# How a nanobody reads the acidic helix of an IDEAL domain protein

The surface in question is one face of a helix with the chain's two ends beside it. The helix is rich in Glu and Asp, with a few hydrophobic side chains among them. On one side lies a strand near the N-terminus, on the other the C-terminal tail, which offers both greasy and charged groups. The target is an IDEAL domain-containing protein from Bacillales, and the sequence shown may be only one domain of it. The binder is a nanobody.

Structures and outcomes alike are computed by a prediction model, not measured, and real binding may look different.

Target sequence: MYDYVSVYSDQHYSKKIRTEVIEAFFVETLHFERTSRLKFSKMICGELVTAKGISANQNGNYAFDTLDDVKEINLIEIDIPQASTGQMEDEIEEIVYAIAKEFSWIVDLRE

Starting nanobody: QVQLQESGGGLVQAGGSLRLSCAASGNISGLLIMGWYRQAPGKEREFVAAILRRRVASYADSVKGRFTISRDNAKNTVYLQMNSLKPEDTAVYYCASGGGRYWGQGTQVTVSS

The predicted pose of the binder on its target:
Amino acid sequence: MYDYVSVYSDQHYSKKIRTEVIEAFFVETLHFERTSRLKFSKMICGELVTAKGISANQNGNYAFDTLDDVKEINLIEIDIPQASTGQMEDEIEEIVYAIAKEFSWIVDLRE
Amino acid sequence: QVQLQESGGGLVQAGGSLRLSCAASGNISGLLIMGWYRQAPGKEREFVAAILRRRVASYADSVKGRFTISRDNAKNTVYLQMNSLKPEDTAVYYCASGGGRYWGQGTQVTVSS
């Protein structure tokens, strides 16, 4: 059973940021490894934490098979491993907060 | 399983204040983010505020400066302090956690003019 955190541009997903900006931020500032276009990973407390950048429509929906050509995004999803610890949760919290602060985005609970 | 129970709703005059509580019980380990949502009659559910374990995550623009979310991790309880209430804040307020998997039953807040 997986959990995740969403960080997105605004209530209507109306603002987007270029893929290159997001990828540079993840690699250079957050120290993630880019595993493919708009997909990132980082070892945190012995567990692999993964994240992806997404271009969502105004309702927050997206089609998975369209991510390869995405030029700009308005949504980041960070997957939380099942075996999370308090220390891992603190590090994920810092990552989530850094994204939200850098881009003035919303952190939310998504289904 | 996680159970969420809201309390603190009621009727209040415009400009007044209310404090909502959401107590979490059950298998609550790993609840990183908790939040408040609201739904007015005939409208879609609307995000209000979210909090991480150690810090506030987000507020909706419509409530910034008026509402304050807080969390007591020892009690596994999240609070929403609502000040300067307006008639448009009238709604059922829901507590949520677990990536949106767990929801409380809701508590009614009615702000009269």

Numbering simply runs along each chain as shown, not by an antibody scheme.

## The starting contacts

In the starting design, CDR2 faces the target's helix with three arginines in a row. Arg54 forms a salt bridge with the target's Asp90, and Arg55 does so with Glu93 and Glu94. Framework residues Tyr37 and Phe47 lean on the target's tail around Asp108, while CDR3 reaches the N-terminal end. This design is the first parent.

## CDR2, between helix and tail

The first variant carries two swaps, Arg53 to Ile and Ala57 to Tyr. In the parent, Arg53 lies against the target's Glu89 and its backbone hydrogen-bonds to Glu93, while Ala57 sits on Val107. Computed for the pair: weaker binding to the target. The model finds no placement it trusts, so there are no new contacts to read. Ile gives up a positive charge beside an acidic helix, which may contribute, but the swaps aren't separated. The parent stays.

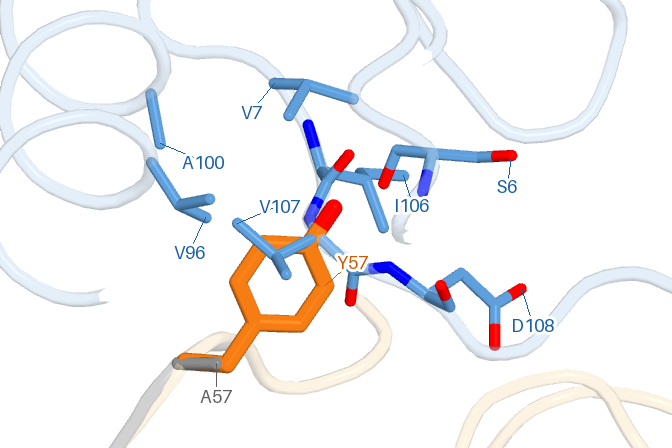
Close-up of Ala57 to Tyr laid onto the earlier design's pose, with the old side chain gray, the new one orange and target residues, including Val107 and Asp108, blue. Only one of the repeated predictions is pictured each time, with dashes for its possible hydrogen bonds; the text goes by what most predictions agree on, which may be fewer bonds.

Next come Arg54 to Lys and Ser58 to Phe. Arg54 holds the Asp90 salt bridge, and its backbone bonds to Glu93. Ser58 touches Ile106, and its side chain hydrogen-bonds to the backbone of Val107. This variant, modelled in complex with the target, is seemingly a weaker binder. Again no reliable pose emerges. Lys keeps the charge, but Phe can't replace the serine's hydrogen bond, and that may be part of the cost. The parent is unchanged.

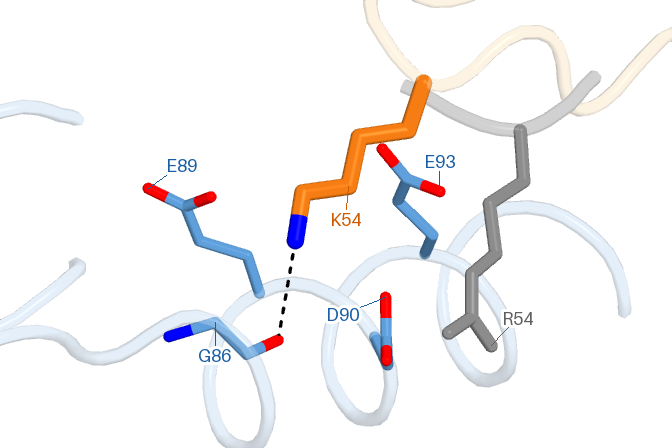
Close-up of Arg54 to Lys, with the target's Gly86, Glu89, Asp90 and Glu93.

## CDR3, at the N-terminal end

Here a single swap, Arg101 to Tyr, is tried. In the parent, Arg101 rests against Met1 of the target. The variant's affinity probably sinks below the parent's. The model can't place the new tyrosine with confidence. Arg101 has only that one contact, so the contacts don't really explain the loss. The parent stays.

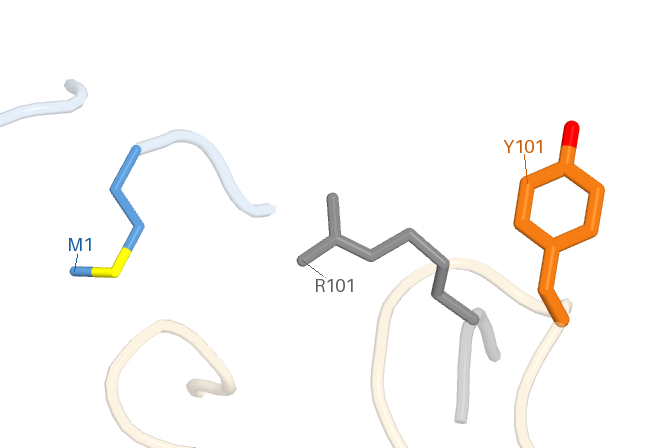
Close-up of Arg101 to Tyr, with the target's Met1.

The next variant joins CDR2 and CDR3 with Ser58 to His and Gly99 to Ser. Ser58 has the contacts described above, and the backbone of Gly99 hydrogen-bonds to the target's Asp3. For binding to the target, the pair is predicted to be detrimental. The complex is too uncertain to show what replaces those contacts. Both new side chains are bulkier than the old ones, which may disturb a close fit, though either could be responsible. The parent holds.

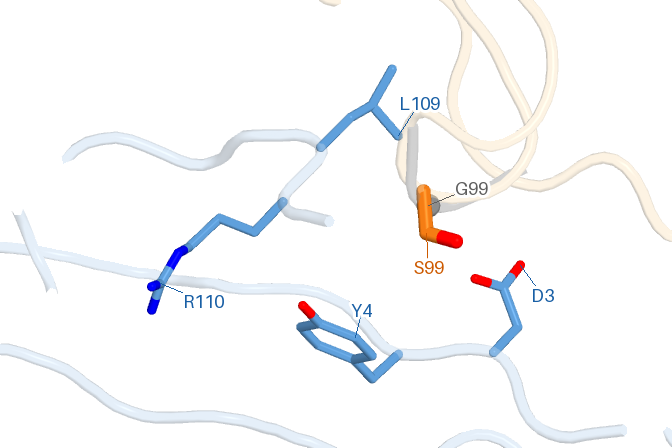
Close-up of Gly99 to Ser laid onto the earlier design's pose, with the target's Asp3, Tyr4, Leu109 and Arg110.

One residue earlier, Gly98 is swapped to Tyr on its own. Gly98 only grazes Asp3 in the parent. Note: this swap is expected to weaken the complex with the target. No dependable pose comes back. A large aromatic side chain where there was none may simply need more room than this part of CDR3 has. The parent is still the starting design.

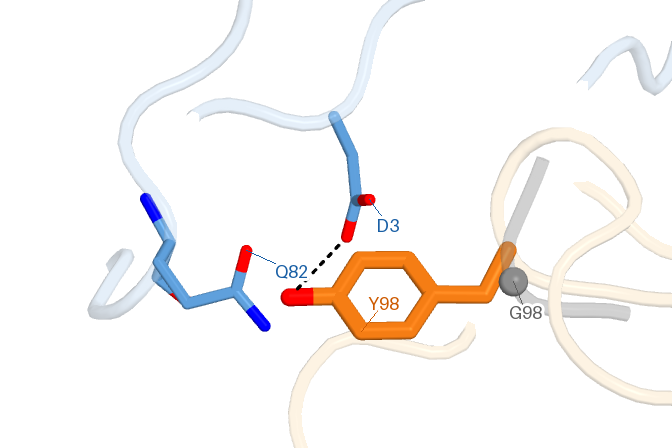
Close-up of Gly98 to Tyr, with the target's Asp3 and Gln82.

## Position 56, where helix meets tail

Back in CDR2, Val56 to Ile is tried alone. Val56 makes only light contact with Tyr97 on the target's helix. A note on this swap: it improves predicted affinity for the target, and by a large margin. Ile56 now sits against Glu93, Val96, Tyr97 and Val107, and its backbone hydrogen-bonds to Glu93. The binder also shifts: Leu32 gains Ile80 and Glu89, Gly30 gains a backbone bond to Ser84, and Tyr37 and Phe47 let go of Asp108. The extra hydrophobic bulk probably helps, though the shift may matter as much. This variant becomes the parent, carrying Ile56.

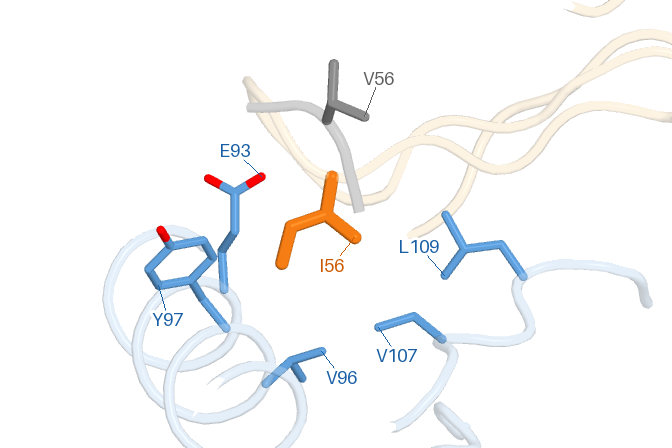
Close-up of Val56 to Ile, with the target's Glu93, Val96, Tyr97, Val107 and Leu109.

Four swaps follow together: Gly30 to Leu, Ile56 to Leu, Ala57 to Gly and Arg101 to Pro. In the new parent, Gly30's backbone bonds to Ser84 and Ile56 has the contacts just listed. Ala57 brushes Leu109, and Arg101 brushes Tyr2 and Gln82. Computed for the set: much weaker binding to the target. Leu56 keeps its helix contacts but loses Val107, Leu30 loses the Ser84 bond, and Pro101 touches nothing consistently. Tyr37 and Arg53 also lose hydrogen bonds to the target's backbone, while Ser58 gains one. The loss of several contacts at once probably explains the drop, but no single swap can be blamed. The Ile56 parent stays.

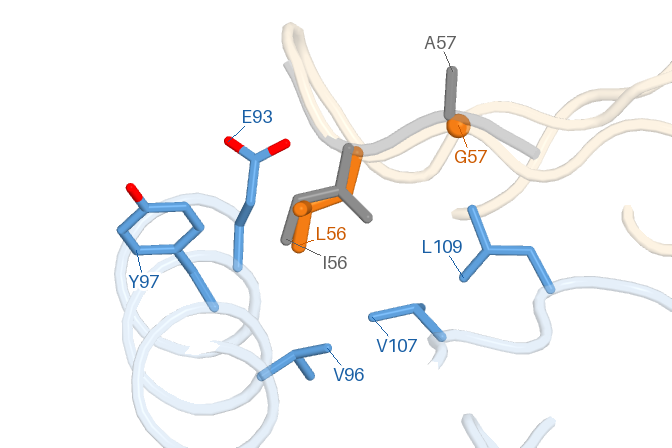
Close-up of Ile56 to Leu and Ala57 to Gly, with the target's Glu93, Val96, Tyr97, Val107 and Leu109.

## CDR1 and CDR3, at the edges

This variant pairs Ser29 to Asp with Gly99 to Phe. Ser29 lightly touches Gln82 and Ser84, and Gly99 does the same with Asp3 and Glu111. Modelled in complex with the target, the variant is seemingly a much weaker binder. Neither new residue can be placed reliably. The bulk of Phe and the added negative charge are both possible causes, and this pair can't tell them apart. The parent stays.

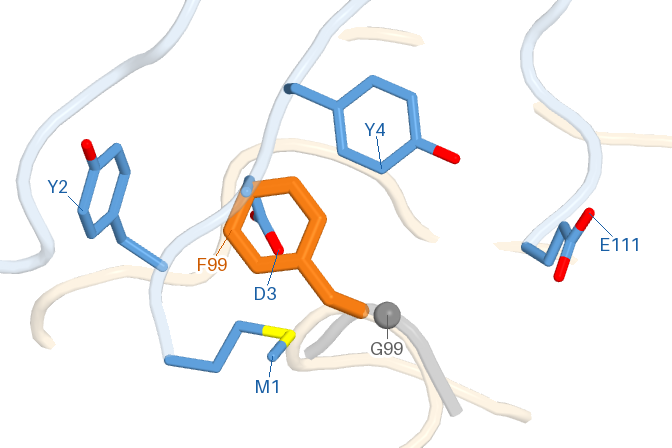
Close-up of Gly99 to Phe laid onto the earlier design's pose, with the target's Met1, Tyr2, Asp3, Tyr4 and Glu111.

Ser29 to Asp then appears alone, against the same light contacts with Gln82 and Ser84. Its affinity probably stays level with the parent's. Asp29 still grazes Ser84. Gly30 now meets Ser84 backbone to backbone, and Arg53 loses its hydrogen bond to the backbone of Gly86. The new charge finds no basic partner here, which may be why nothing is gained. The swap isn't carried forward.

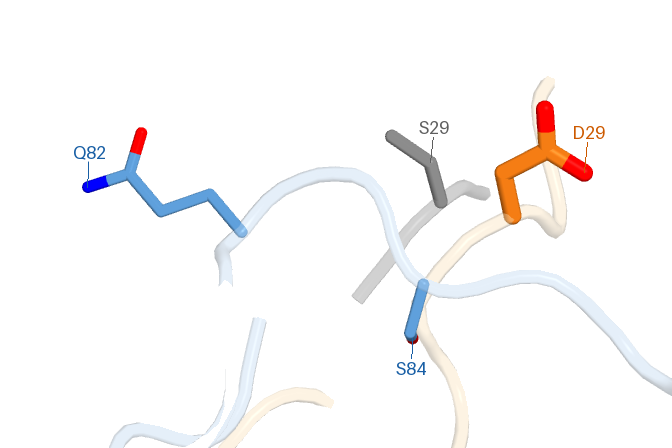
Close-up of Ser29 to Asp, with the target's Gln82 and Ser84.

The next variant changes two CDR2 residues near the tail, Ile51 to Phe and Ser58 to Ala. Ile51 skims Leu109. Ser58 sits on Leu109 and uses its side chain to hydrogen-bond to the backbone of Val107. For binding to the target, the pair is predicted to be strongly detrimental. The pose is lost, so new contacts can't be read. Ala has no polar group to keep that hydrogen bond, a likely but unproven part of the loss. The parent stays.

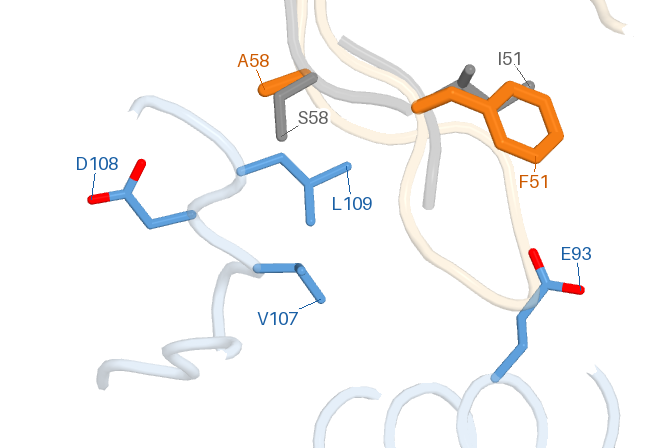
Close-up of Ser58 to Ala and Ile51 to Phe laid onto the earlier design's pose, with the target's Glu93, Val107, Asp108 and Leu109.

Now Gly99 to Phe is tried by itself, replacing a glycine that only skims Asp3 and Glu111. Note: this swap is expected to weaken the complex with the target considerably. The model again has no trustworthy pose. In this parent, a bulky ring at 99 probably doesn't fit. Since Ser29 to Asp alone is about neutral, Phe99 looks like the main problem in the earlier pair. The parent is unchanged.

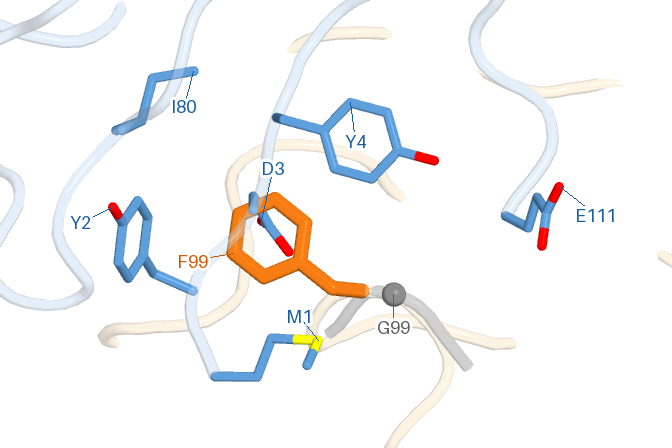
Close-up of Gly99 to Phe laid onto the earlier design's pose, with the target's Met1, Tyr2, Asp3, Tyr4, Ile80 and Glu111.

## CDR2 and CDR3 together

Four swaps are combined here: Ile56 to Tyr, Ala57 to Gln, Ser58 to Asp and Gly99 to Phe. Ile56 covers Glu93, Val96, Tyr97 and Val107. Ala57 brushes Leu109, Ser58 has its bond to Val107, and Gly99 has its faint contacts. A note on the set: it improves predicted affinity for the target. Asp58 forms a salt bridge with Arg110, and Phe99 rests on Asp3, Tyr4 and Val5. Tyr56 keeps only Tyr97 and Val107, and Gln57 still just brushes Leu109. In CDR1, Ser29 gains Ala83 and the backbone of Leu31 gains Glu89. The opposite charges of Asp58 and Arg110 are a plausible source of the gain, but the set isn't split. Phe99 clearly depends on its company. All four swaps enter the parent.

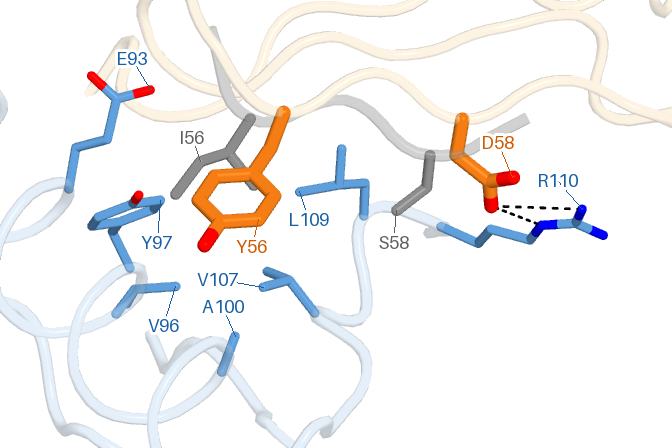
Close-up of Ile56 to Tyr and Ser58 to Asp, with target residues including Glu93, Tyr97, Val107, Leu109 and Arg110.

From this parent, Ile28 to Thr is paired with Tyr56 to Ile. Ile28 makes no lasting contact with the target, while Tyr56 lies on Tyr97 and Val107. Computed for the pair: much weaker binding to the target. Ile56 ends up touching nothing consistently, and CDR1 loses its contacts with Ala83, Glu89 and Ile92. The contacts show what goes missing, not which swap starts it. The parent keeps Tyr56.

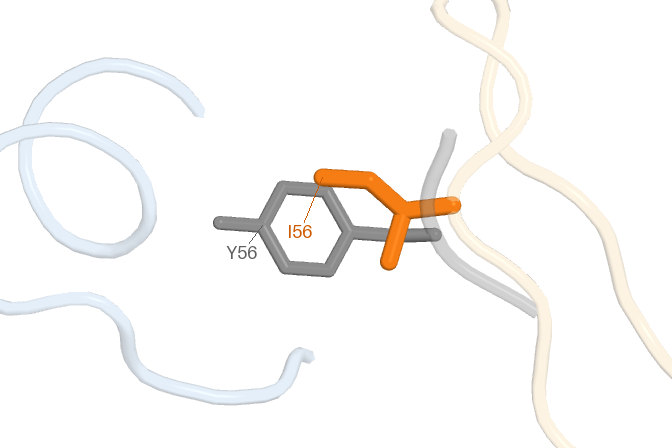
Close-up of Tyr56 to Ile, with the old binder laid onto the new pose and no target residue close enough to be drawn.

The next variant has four swaps: Leu31 to Lys, Tyr56 to Ile, Tyr59 to Glu and Arg101 to Gln. The backbones of Leu31 and Tyr59 hydrogen-bond to Glu89 and Arg110, and Tyr56 is as before. Arg101 now has a salt bridge with Asp3 and lies against Gln82. Modelled in complex with the target, this variant is seemingly a far weaker binder. No firm pose survives. Gln has no charge to pair with Asp3, which may be one cost among several. The parent stays.

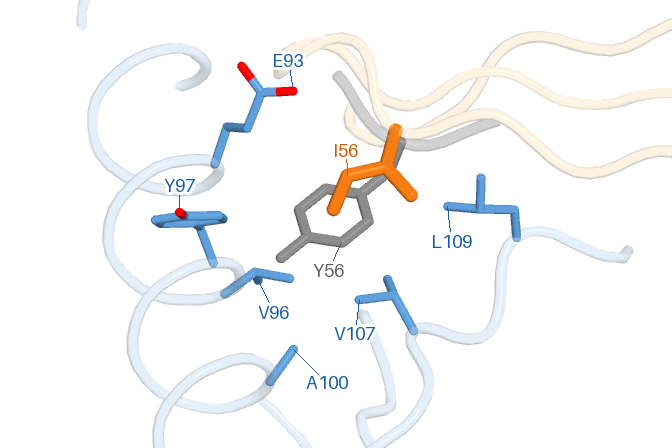
Close-up of Tyr56 to Ile laid onto the earlier design's pose, with target residues including Glu93, Val96, Tyr97 and Val107.

Tyr56 to Ile returns, this time with Gln57 to Thr. Tyr56 touches Tyr97 and Val107, and Gln57 only brushes Leu109. The variant's affinity probably rises above the parent's. Ile56 regains the backbone bond to Glu93 and its contacts with Glu93, Val96, Tyr97 and Val107, while Thr57 still just brushes Leu109. Arg53 gains Asp90, and Arg55 loses some contact with Glu93. The compact, greasy Ile probably suits this spot better than Tyr, though Thr57 may help. Both swaps join Asp58 and Phe99 in the parent.

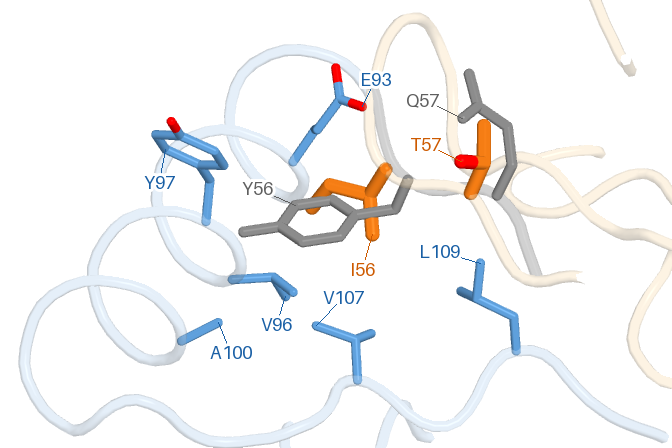
Close-up of Tyr56 to Ile and Gln57 to Thr, with target residues including Glu93, Val96, Tyr97, Val107 and Leu109.

## The helix-facing side again

Ile56 to Asp is a single swap at the residue that touches Glu93, Val96, Tyr97 and Val107. For binding to the target, it is predicted to be strongly detrimental. The pose falls apart in the model. A negative charge next to Glu93 and among hydrophobic groups is a likely reason. The parent keeps Ile56.

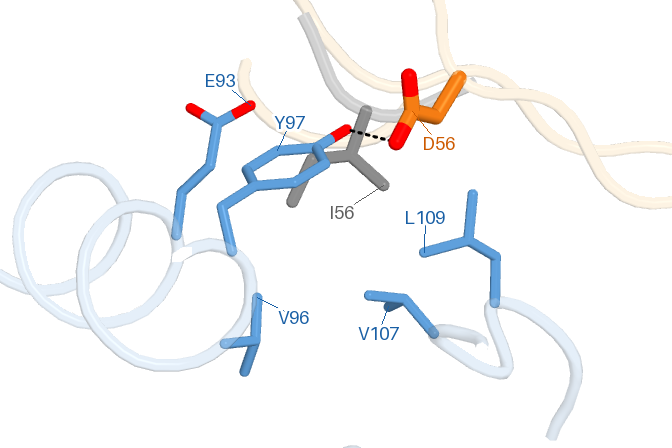
Close-up of Ile56 to Asp, with the target's Glu93, Val96, Tyr97, Val107 and Leu109.

Another pair is Leu31 to Lys with Ile56 to Leu. Leu31's backbone bonds to Glu89, and Ile56 has the contacts just given. Note: the pair is expected to weaken the complex with the target greatly. No reliable pose remains. Lys might be expected to suit Glu89, so the contacts don't explain the result, and the swaps aren't separated. The parent stays.

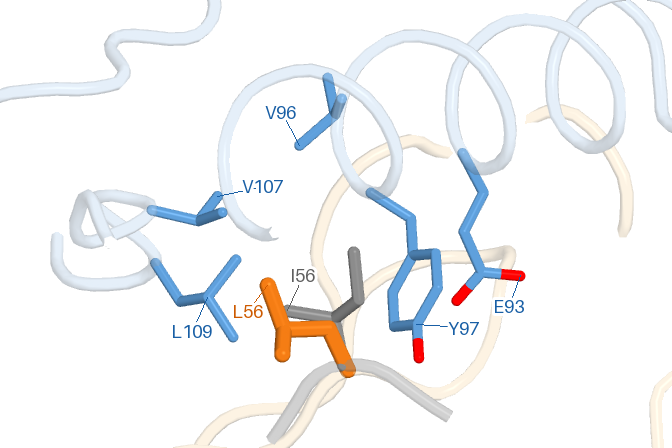
Close-up of Ile56 to Leu laid onto the earlier design's pose, with the target's Glu93, Val96, Tyr97, Val107 and Leu109.

Gly30 to Glu is combined with Arg55 to Lys. Gly30 meets Ser84 backbone to backbone. Arg55 has a salt bridge with Glu94, a backbone bond to Glu93 and contact with Tyr97. A note on the pair: it weakens predicted affinity for the target. Lys55 keeps all of Arg55's contacts and adds Glu93, but Glu30 touches nothing consistently, and Leu31 and Leu32 lose their backbone bonds to Glu89. The damage therefore seems to lie in CDR1, perhaps because Glu30 adds negative charge near an acidic helix. The parent stands.

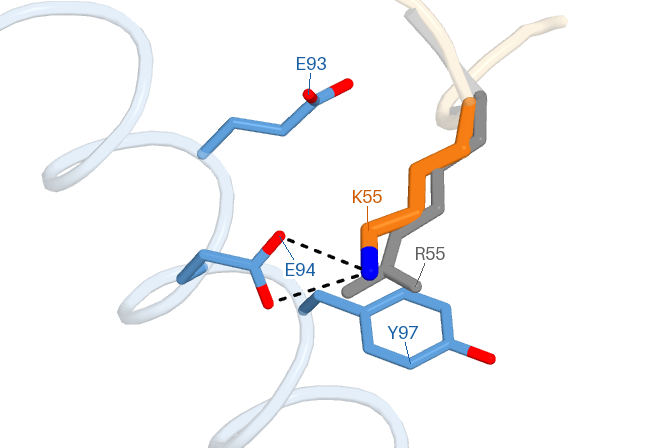
Close-up of Arg55 to Lys, with the target's Glu93, Glu94 and Tyr97.

## The whole complex

The best design overall is the variant with Ile56, Thr57, Asp58 and Phe99, predicted to bind far better than the starting nanobody.

Final nanobody: QVQLQESGGGLVQAGGSLRLSCAASGNISGLLIMGWYRQAPGKEREFVAAILRRRITDYADSVKGRFTISRDNAKNTVYLQMNSLKPEDTAVYYCASGFGRYWGQGTQVTVSS

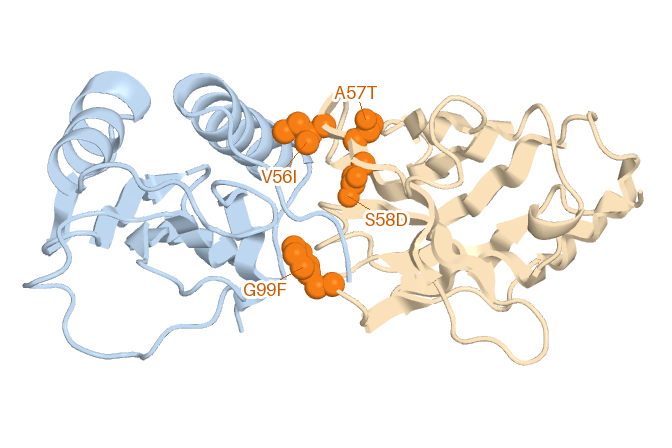
The whole final complex, with the target pale blue, the binder pale orange and the side chains that differ from the start shown as orange spheres.

## What this target wants from a binder

The predictions favor positive charge facing the helix. In the final model, Arg53, Arg54 and Arg55 pair with Glu89, Asp90 and Glu94. Variants replacing any of them do worse, but always alongside another swap, and Lys55 keeps its contacts.

Position 56 has the clearest evidence. It favors a compact hydrophobic side chain: Ile beats Val in a direct comparison, and Asp fails alone. Leu appears only in losing combinations, and Ile itself fails in some company, so its neighbors matter. Position 57 barely meets the target, and Thr is simply what the best design carries.

At position 58, the predictions favor a small polar or acidic side chain facing the tail. Asp can pair with Arg110, while Phe, His and Ala all appear in losing variants, though never alone. Position 99 accepts Phe only in the right setting, so a large ring there is best tested together with changes in CDR2. At 98, Tyr is disfavored. At 101, Arg is worth keeping, since it can pair with Asp3 and every replacement tried does worse, Tyr even on its own.

In CDR1, the contacts with Ser84 and Glu89 come largely from the backbone, so the loop's shape may matter more than its side chains. Asp at 29 is tolerated in an earlier parent, while changes at 30 and 31 appear only in losing combinations. What to avoid, above all, is negative charge facing the helix and new bulk where the fit is close.